# Fitting a minibinder to the β-sheet of CyaY

A tryptophan offers its broad indole ring from the β-sheet of CyaY, an iron-sulfur cluster assembly protein from Colwellia. That sheet and its adjoining loops form the target site for an 88-residue minibinder.

Target sequence: MNDSQYNLLADEIILQIEEAIEDCGTDIDYEGVGGMLTLTFKSGSKVIINKQAPLQEIWVATKFNGHHFQCEDGQWTDKRGGGELWQFLSKAISIQADTEITISAG

Starting binder sequence: RKYKFTDDDNYYWGFLLINVASDKLYKALADENGDFIPTEAKTPEEAAEKVKKKYPNATITPDYGDYVIELDGEKATLFPIPFKYEDQ

Here is the predicted structure of the unmutated complex.
Amino acid sequence: MNDSQYNLLADEIILQIEEAIEDCGTDIDYEGVGGMLTLTFKSGSKVIINKQAPLQEIWVATKFNGHHFQCEDGQWTDKRGGGELWQFLSKAISIQADTEITISAG
Amino acid sequence: RKYKFTDDDNYYWGFLLINVASDKLYKALADENGDFIPTEAKTPEEAAEKVKKKYPNATITPDYGDYVIELDGEKATLFPIPFKYEDQ
Repeated sequence: MNDSQYNLLADEIILQIEEAIEDCGTDIDYEGVGGMLTLTFKSGSKVIINKQAPLQEIWVATKFNGHHFQCEDGQWTDKRGGGELWQFLSKAISIQADTEITISAG
Repeated sequence: RKYKFTDDDNYYWGFLLINVASDKLYKALADENGDFIPTEAKTPEEAAEKVKKKYPNATITPDYGDYVIELDGEKATLFPIPFKYEDQ
């Protein structure tokens, strides 16, 4: 994957996450600056999603853990325990928002 | 000092402290910034060296783009994150 393809896919997934958070029906604050998206929950805890362009990855940190996702065949996955990005995010967000939230590519 | 996570223009590298093995370890590593360890480093590698100087009894080893910090047999992850200080 070349750098232009990476940036297109990475910018797209970050935008899709923003839209999913906006539409999820739970009050989660979000802020995007540069290649970073920060979610802030009512508790004050955060989930941080950022581009890692030199590695062609998306890095995600939650209150408890963090993983590095790679794009394979149109899916962002981490084979070191993070699994599929949307499933990972849905799980982390549900825990930190203290309610069941499922987000996906819309 | 206030900060925000960003890689937009003149930024530094710090670490989020995650996967912390115990509350004892958390209290040993966290300060007024909670789970965030700021450094004025320009690379994650330089940031790790600054953390090693701050905690000379800890062992810090690279782990696939992150770092593992170990103190008294307990481990946590140093998750690299870019940030800037915010002026008041």

All structures and binding outcomes here are computed predictions, not measurements.

At the start, binder residues F79 and P80 lie against the tryptophan, target W59. Binder F5, I81 and P82 cover a hydrophobic patch formed by target M36 and I48. Elsewhere, binder I18 and N19 meet the target loop carrying F64 and N65, while binder Y64 and D66 form hydrogen bonds in the region of target H68 and R80. Each step changes the best design so far and is compared with it.

## The hydrophobic face of the sheet

Step 1 makes the change F79R, replacing a ring that rests on target W59, V60, A61 and G66. The variant is predicted to bind worse. It has no reliable placement on the target, probably because arginine brings a charge to a largely nonpolar surface. F79 stays.

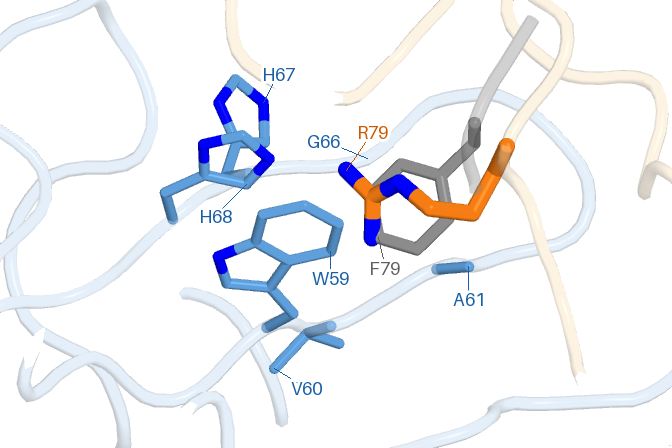
F79R is shown with the old side chain in gray, the new one in orange, and target W59, V60, A61, G66, H67 and H68 in blue. The close-ups each come from a single predicted structure, whose polar contacts are dashed; the description keeps to bonds found in a majority of the models.

Step 2 tries F5V in the binder's first strand, where phenylalanine touches target M36 and I48. Computed binding goes down sharply. The bound arrangement becomes uncertain, which suggests that valine, though hydrophobic, cannot replace the reach and flat surface of the ring.

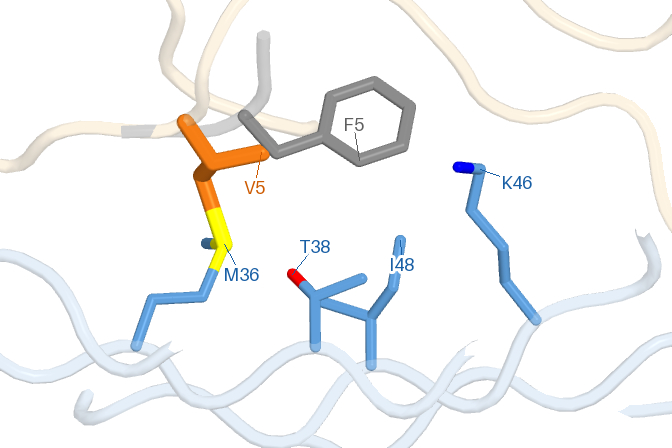
F5V is shown beside target M36, T38, K46 and I48.

Step 3 introduces P82L at a proline that leans on target M36. The calculation disfavors it. Leucine finds no lasting contact with the target despite its greater size. Proline restricts its own backbone, and that constraint may be what holds this position against the methionine. The starting design remains the best so far.

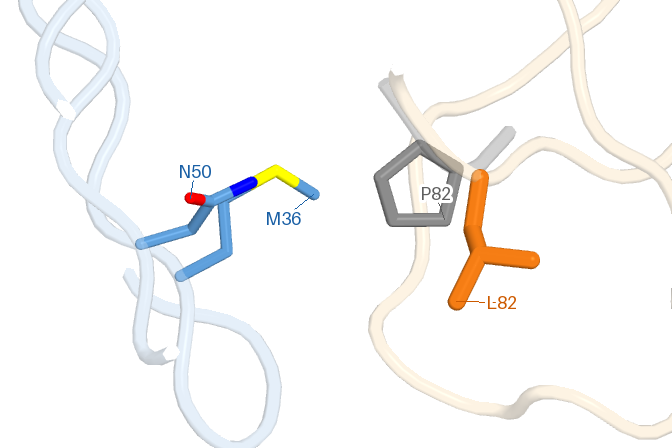
P82L is shown near target M36 and N50.

## The loops bordering the site

Step 4 combines I18V and Y64D. Binder I18 touches target N65, while binder Y64 lies against target R80, hydrogen-bonds to it, and makes a backbone hydrogen bond to target H68. The pair is predicted to bind far better. V18 now touches target F64 as well as N65, and D64 keeps the backbone bond while forming a salt bridge with target R80. A smaller side chain may let the target loop settle closer, and an acid complements arginine, but this step alone cannot divide the credit. Both changes are carried forward.

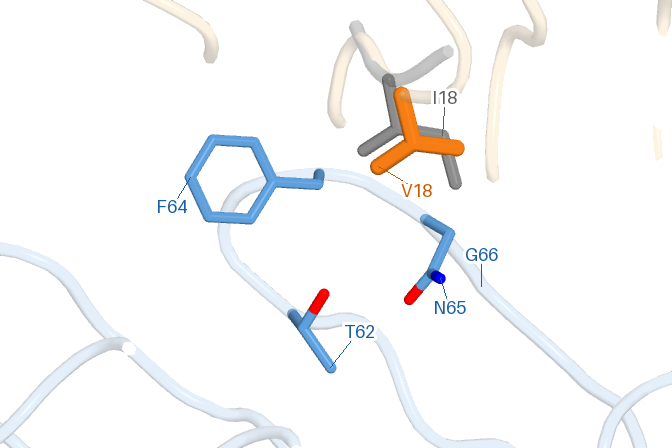
I18V is shown with target T62, F64, N65 and G66.

Step 5 tests N19L. This binder asparagine rests against target N65 and shares a backbone-to-backbone hydrogen bond with target F64. The change is strongly disfavored by the calculation. Leucine retains both interactions, so the contacts do not explain the loss. One possibility is that asparagine better suits the conformation of this binder loop.

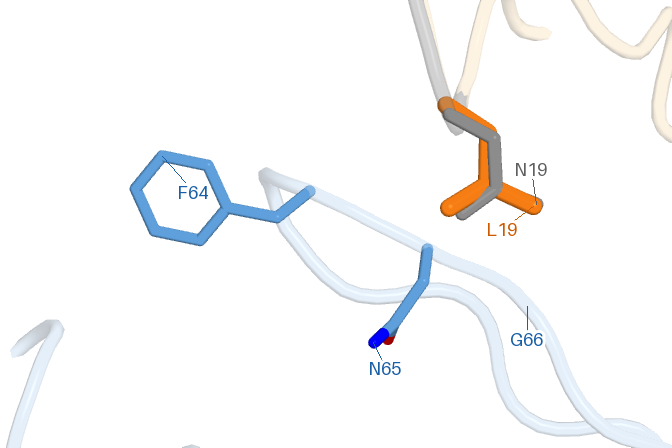
N19L is shown next to target F64, N65 and G66.

## The strands over target W59, I48 and M36

Step 6 pairs L16F with P80L. Binder L16 only grazes target I48 and A61, and binder P80 sits against target W59. Computed binding falls steeply, and no well-defined complex emerges. The phenylalanine may crowd the interface, or losing proline may disturb the strand beside the tryptophan. Either change could be responsible, and neither is kept.

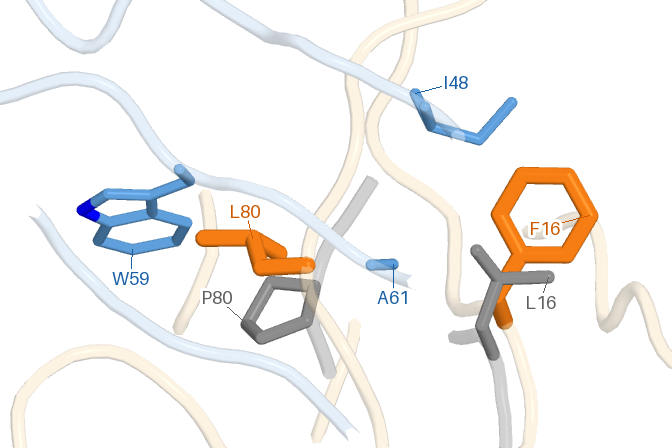
P80L and L16F are shown with target I48, W59 and A61.

Step 7 makes F79K. In the best design so far, the ring contacts target H68 along with W59, V60, A61 and G66. This variant is predicted to bind much worse. Its position on the target is unresolved. As with arginine, the likely cost is trading a rigid, nonpolar ring for a flexible chain whose charge prefers water.

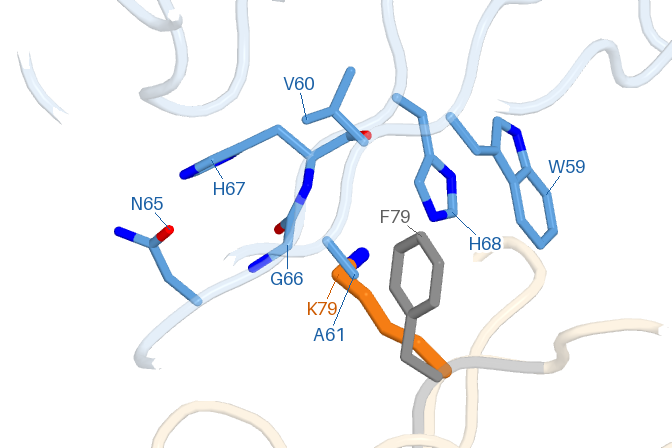
F79K, laid onto the earlier design's pose, is shown with target W59, V60, A61, G66 and H68.

Step 8 puts I81W at a position touching target M36 and I48. The calculation heavily disfavors the change. No dependable binding arrangement is found, plausibly because an indole is too bulky for the space between the binder strand and the target sheet.

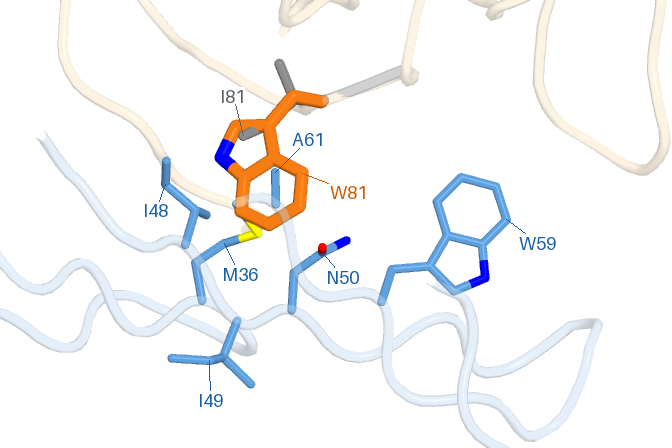
I81W, superimposed on the earlier design's pose, is shown among target M36, I48, N50, W59 and A61.

Step 9 tries F5L, at a ring that now rests on target I48. Computed binding goes down by a large margin. Leucine touches target M36 instead, and its neighbors lose their hold: binder K4 gives up a salt bridge to target E31, and both K4 and T6 leave target V33. Taken with F5V, this suggests that the ring helps position the whole first strand.

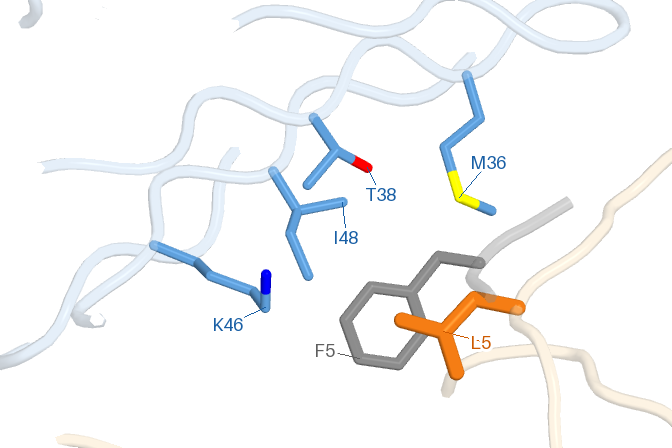
F5L is shown against target M36, T38, K46 and I48.

Step 10 makes I81V, removing one carbon from the side chain that contacts target M36 and I48. The variant is predicted to bind better. Valine only brushes those residues, so added contact at this position cannot explain the gain. Considering the tryptophan result too, less bulk here may let the surrounding interface seat more comfortably. I81V joins the best design so far.

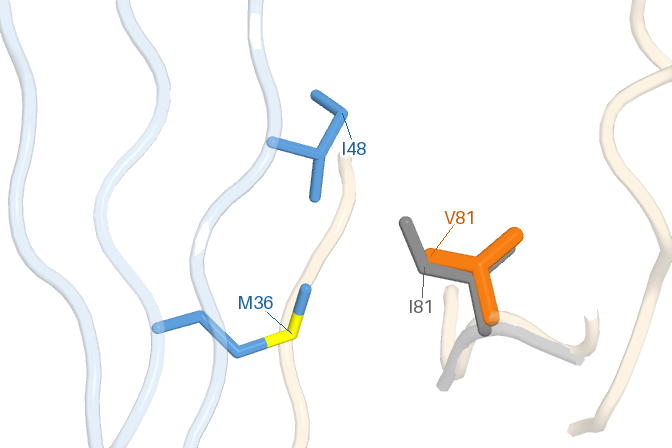
I81V is shown with target M36 and I48.

Step 11 tests F79W, exchanging one aromatic residue for another against target W59, V60, A61, G66 and H68. It is strongly disfavored by the calculation. The binder can no longer be placed with any certainty. Aromatic character alone is evidently insufficient, and the larger double ring probably overfills a space that suits phenylalanine.

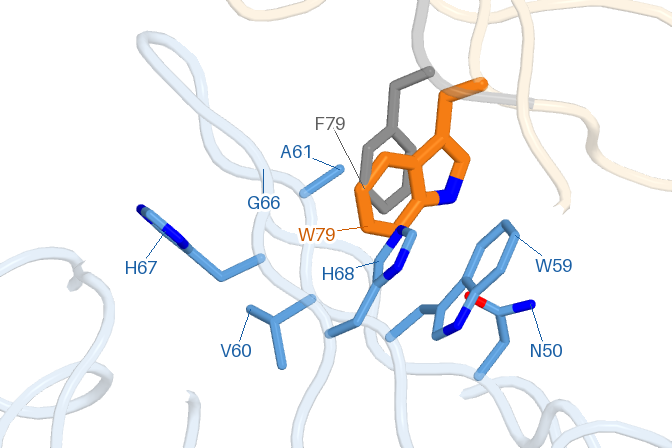
F79W is shown among target N50, W59, V60, A61, G66 and H68.

Step 12 introduces P82A at the proline touching target M36. Predicted binding is far worse, and the model settles on no clear complex. Since both a small and a large replacement lose ground, the important feature is probably proline's ring and backbone constraint more than its volume.

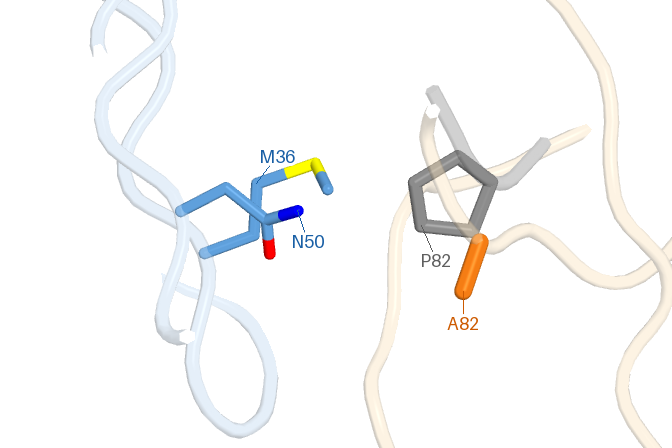
P82A is shown beside target M36 and N50.

## Around target R80, H68 and W59

Step 13 makes D64Y, restoring the original tyrosine. The binder aspartate lies against target R80, forms a salt bridge with it, and has a backbone hydrogen bond to target H68. Computed binding is essentially unchanged. Tyrosine keeps the packing and the backbone bond but has no salt bridge. This reversal points to I18V as the main source of the gain in step 4, although I81V is now also present. The best design so far retains D64.

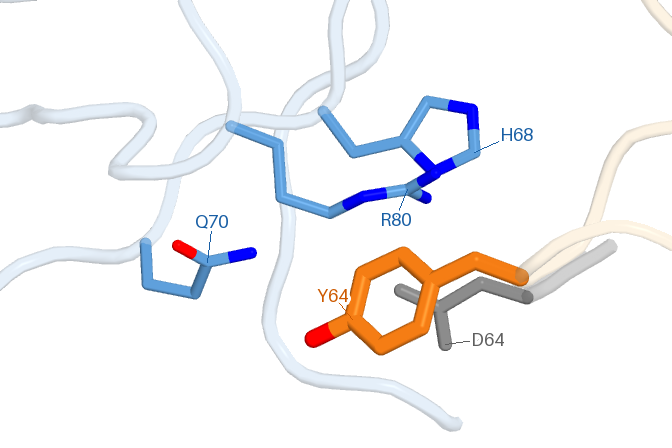
D64Y is shown with target H68, Q70 and R80.

Step 14 combines G65S and F79L. Binder G65 makes only faint contact with target W59 and H68, whereas F79 covers both, along with target V60, A61 and G66. The pair is predicted to bind much worse. No trustworthy bound structure results. Losing the phenylalanine is a plausible cause given its other replacements, but the serine's effect cannot be separated out.

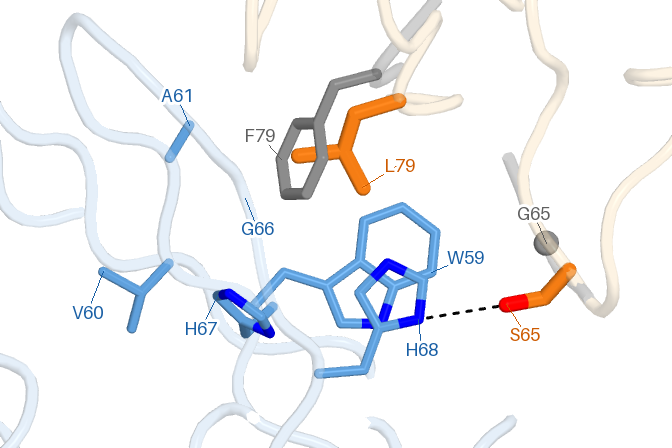
F79L and G65S are shown near target W59, V60, A61, G66 and H68.

Step 15 joins L17E to P80W. Binder L17 lightly touches target K63, and P80 rests on target W59. Computed binding drops greatly, leaving the binder's placement in doubt. Glutamate could in principle pair with the lysine, but it may also destabilize its own strand, while tryptophan may crowd the space proline occupied. The step does not distinguish these explanations.

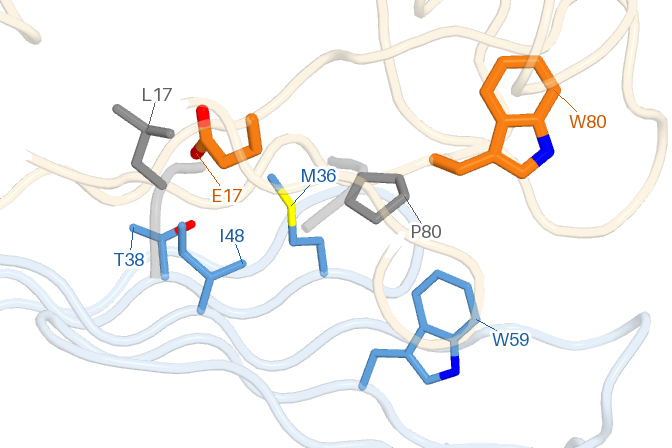
P80W and L17E are shown with target M36, T38, I48 and W59.

Step 16 tries D64E, lengthening the acid that pairs with target R80 and bonds through its backbone to target H68. The calculation rates it about the same. Glutamate preserves those interactions, though elsewhere binder K4 loses contact with target V33. With aspartate, glutamate and tyrosine faring alike, this loop position appears tolerant. D64 stays.

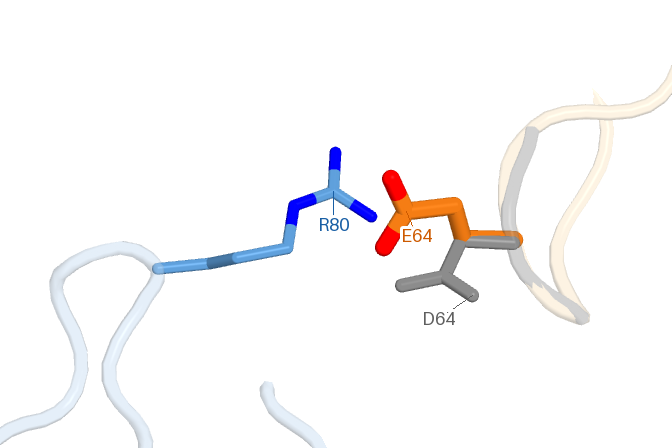
D64E is shown beside target R80.

## The edges of the sheet

Step 17 makes K4W. The binder lysine forms a salt bridge with target E31 and lies along target V33. The variant is predicted to bind far worse. Tryptophan loses the salt bridge and scarcely reaches the valine, although binder F5 gains contact with target M36. Lysine probably suits this edge because it offers both a charged tip for the acid and a hydrocarbon stem for the valine.

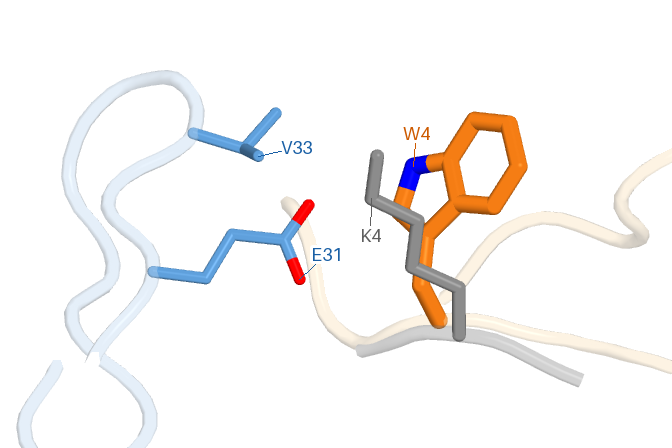
K4W is shown with target E31 and V33.

Step 18 introduces G65H at the binder glycine that just skims target W59 and H68. Computed binding goes up. Histidine lies against target L55, W59 and H68 and hydrogen-bonds to target E57. Binder F79 also gains contact with target H67, while binder D64 loses its backbone bond to target H68. The imidazole likely fills unused space, offering a flat face to nearby side chains and a polar nitrogen to the acid. G65H is kept.

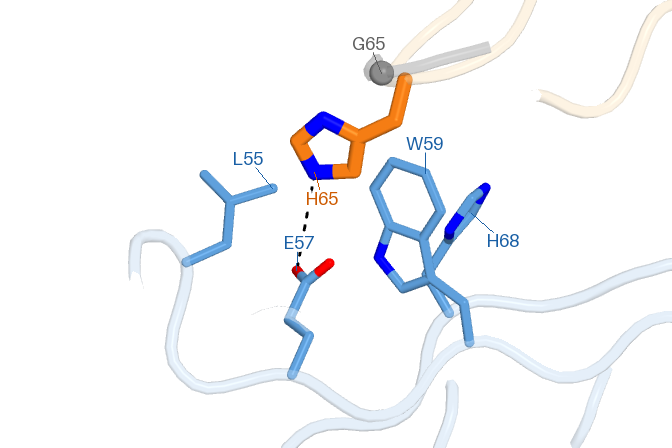
G65H is shown among target L55, E57, W59 and H68.

## The whole interface

The best design overall carries I18V, Y64D, G65H and I81V. It is predicted to bind far better than the starting design, and its interface is modelled with confidence.

Final binder sequence: RKYKFTDDDNYYWGFLLVNVASDKLYKALADENGDFIPTEAKTPEEAAEKVKKKYPNATITPDDHDYVIELDGEKATLFPVPFKYEDQ

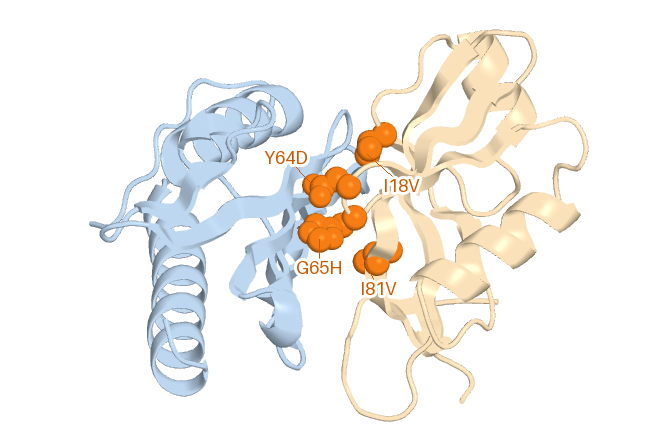
The final complex is shown with the target in pale blue, the binder in pale orange, and the side chains that differ from the start as orange spheres.

The predictions favor a binder that covers the CyaY sheet with closely sized nonpolar side chains. Binder F79 belongs on the surface running from target W59 to H68, F5 against target I48 and K46, and P82 on target M36. Binder P80 also rests on the tryptophan, though its replacements are tested only alongside other changes. Valine is favored over isoleucine at binder position 81, near target M36 and I48, and apparently at position 18, against target F64 and N65.

Around this center, the calculation favors histidine at binder position 65, asparagine at 19 and lysine at 4. Binder D63 and D64 both form salt bridges with target R80 in the final model, yet a charge at position 64 seems optional. The changes to avoid, by these predictions, are a positive charge or a larger ring at binder position 79, smaller aliphatic residues at 5, tryptophan at 4 or 81, leucine at 19, and loss of the proline at 82.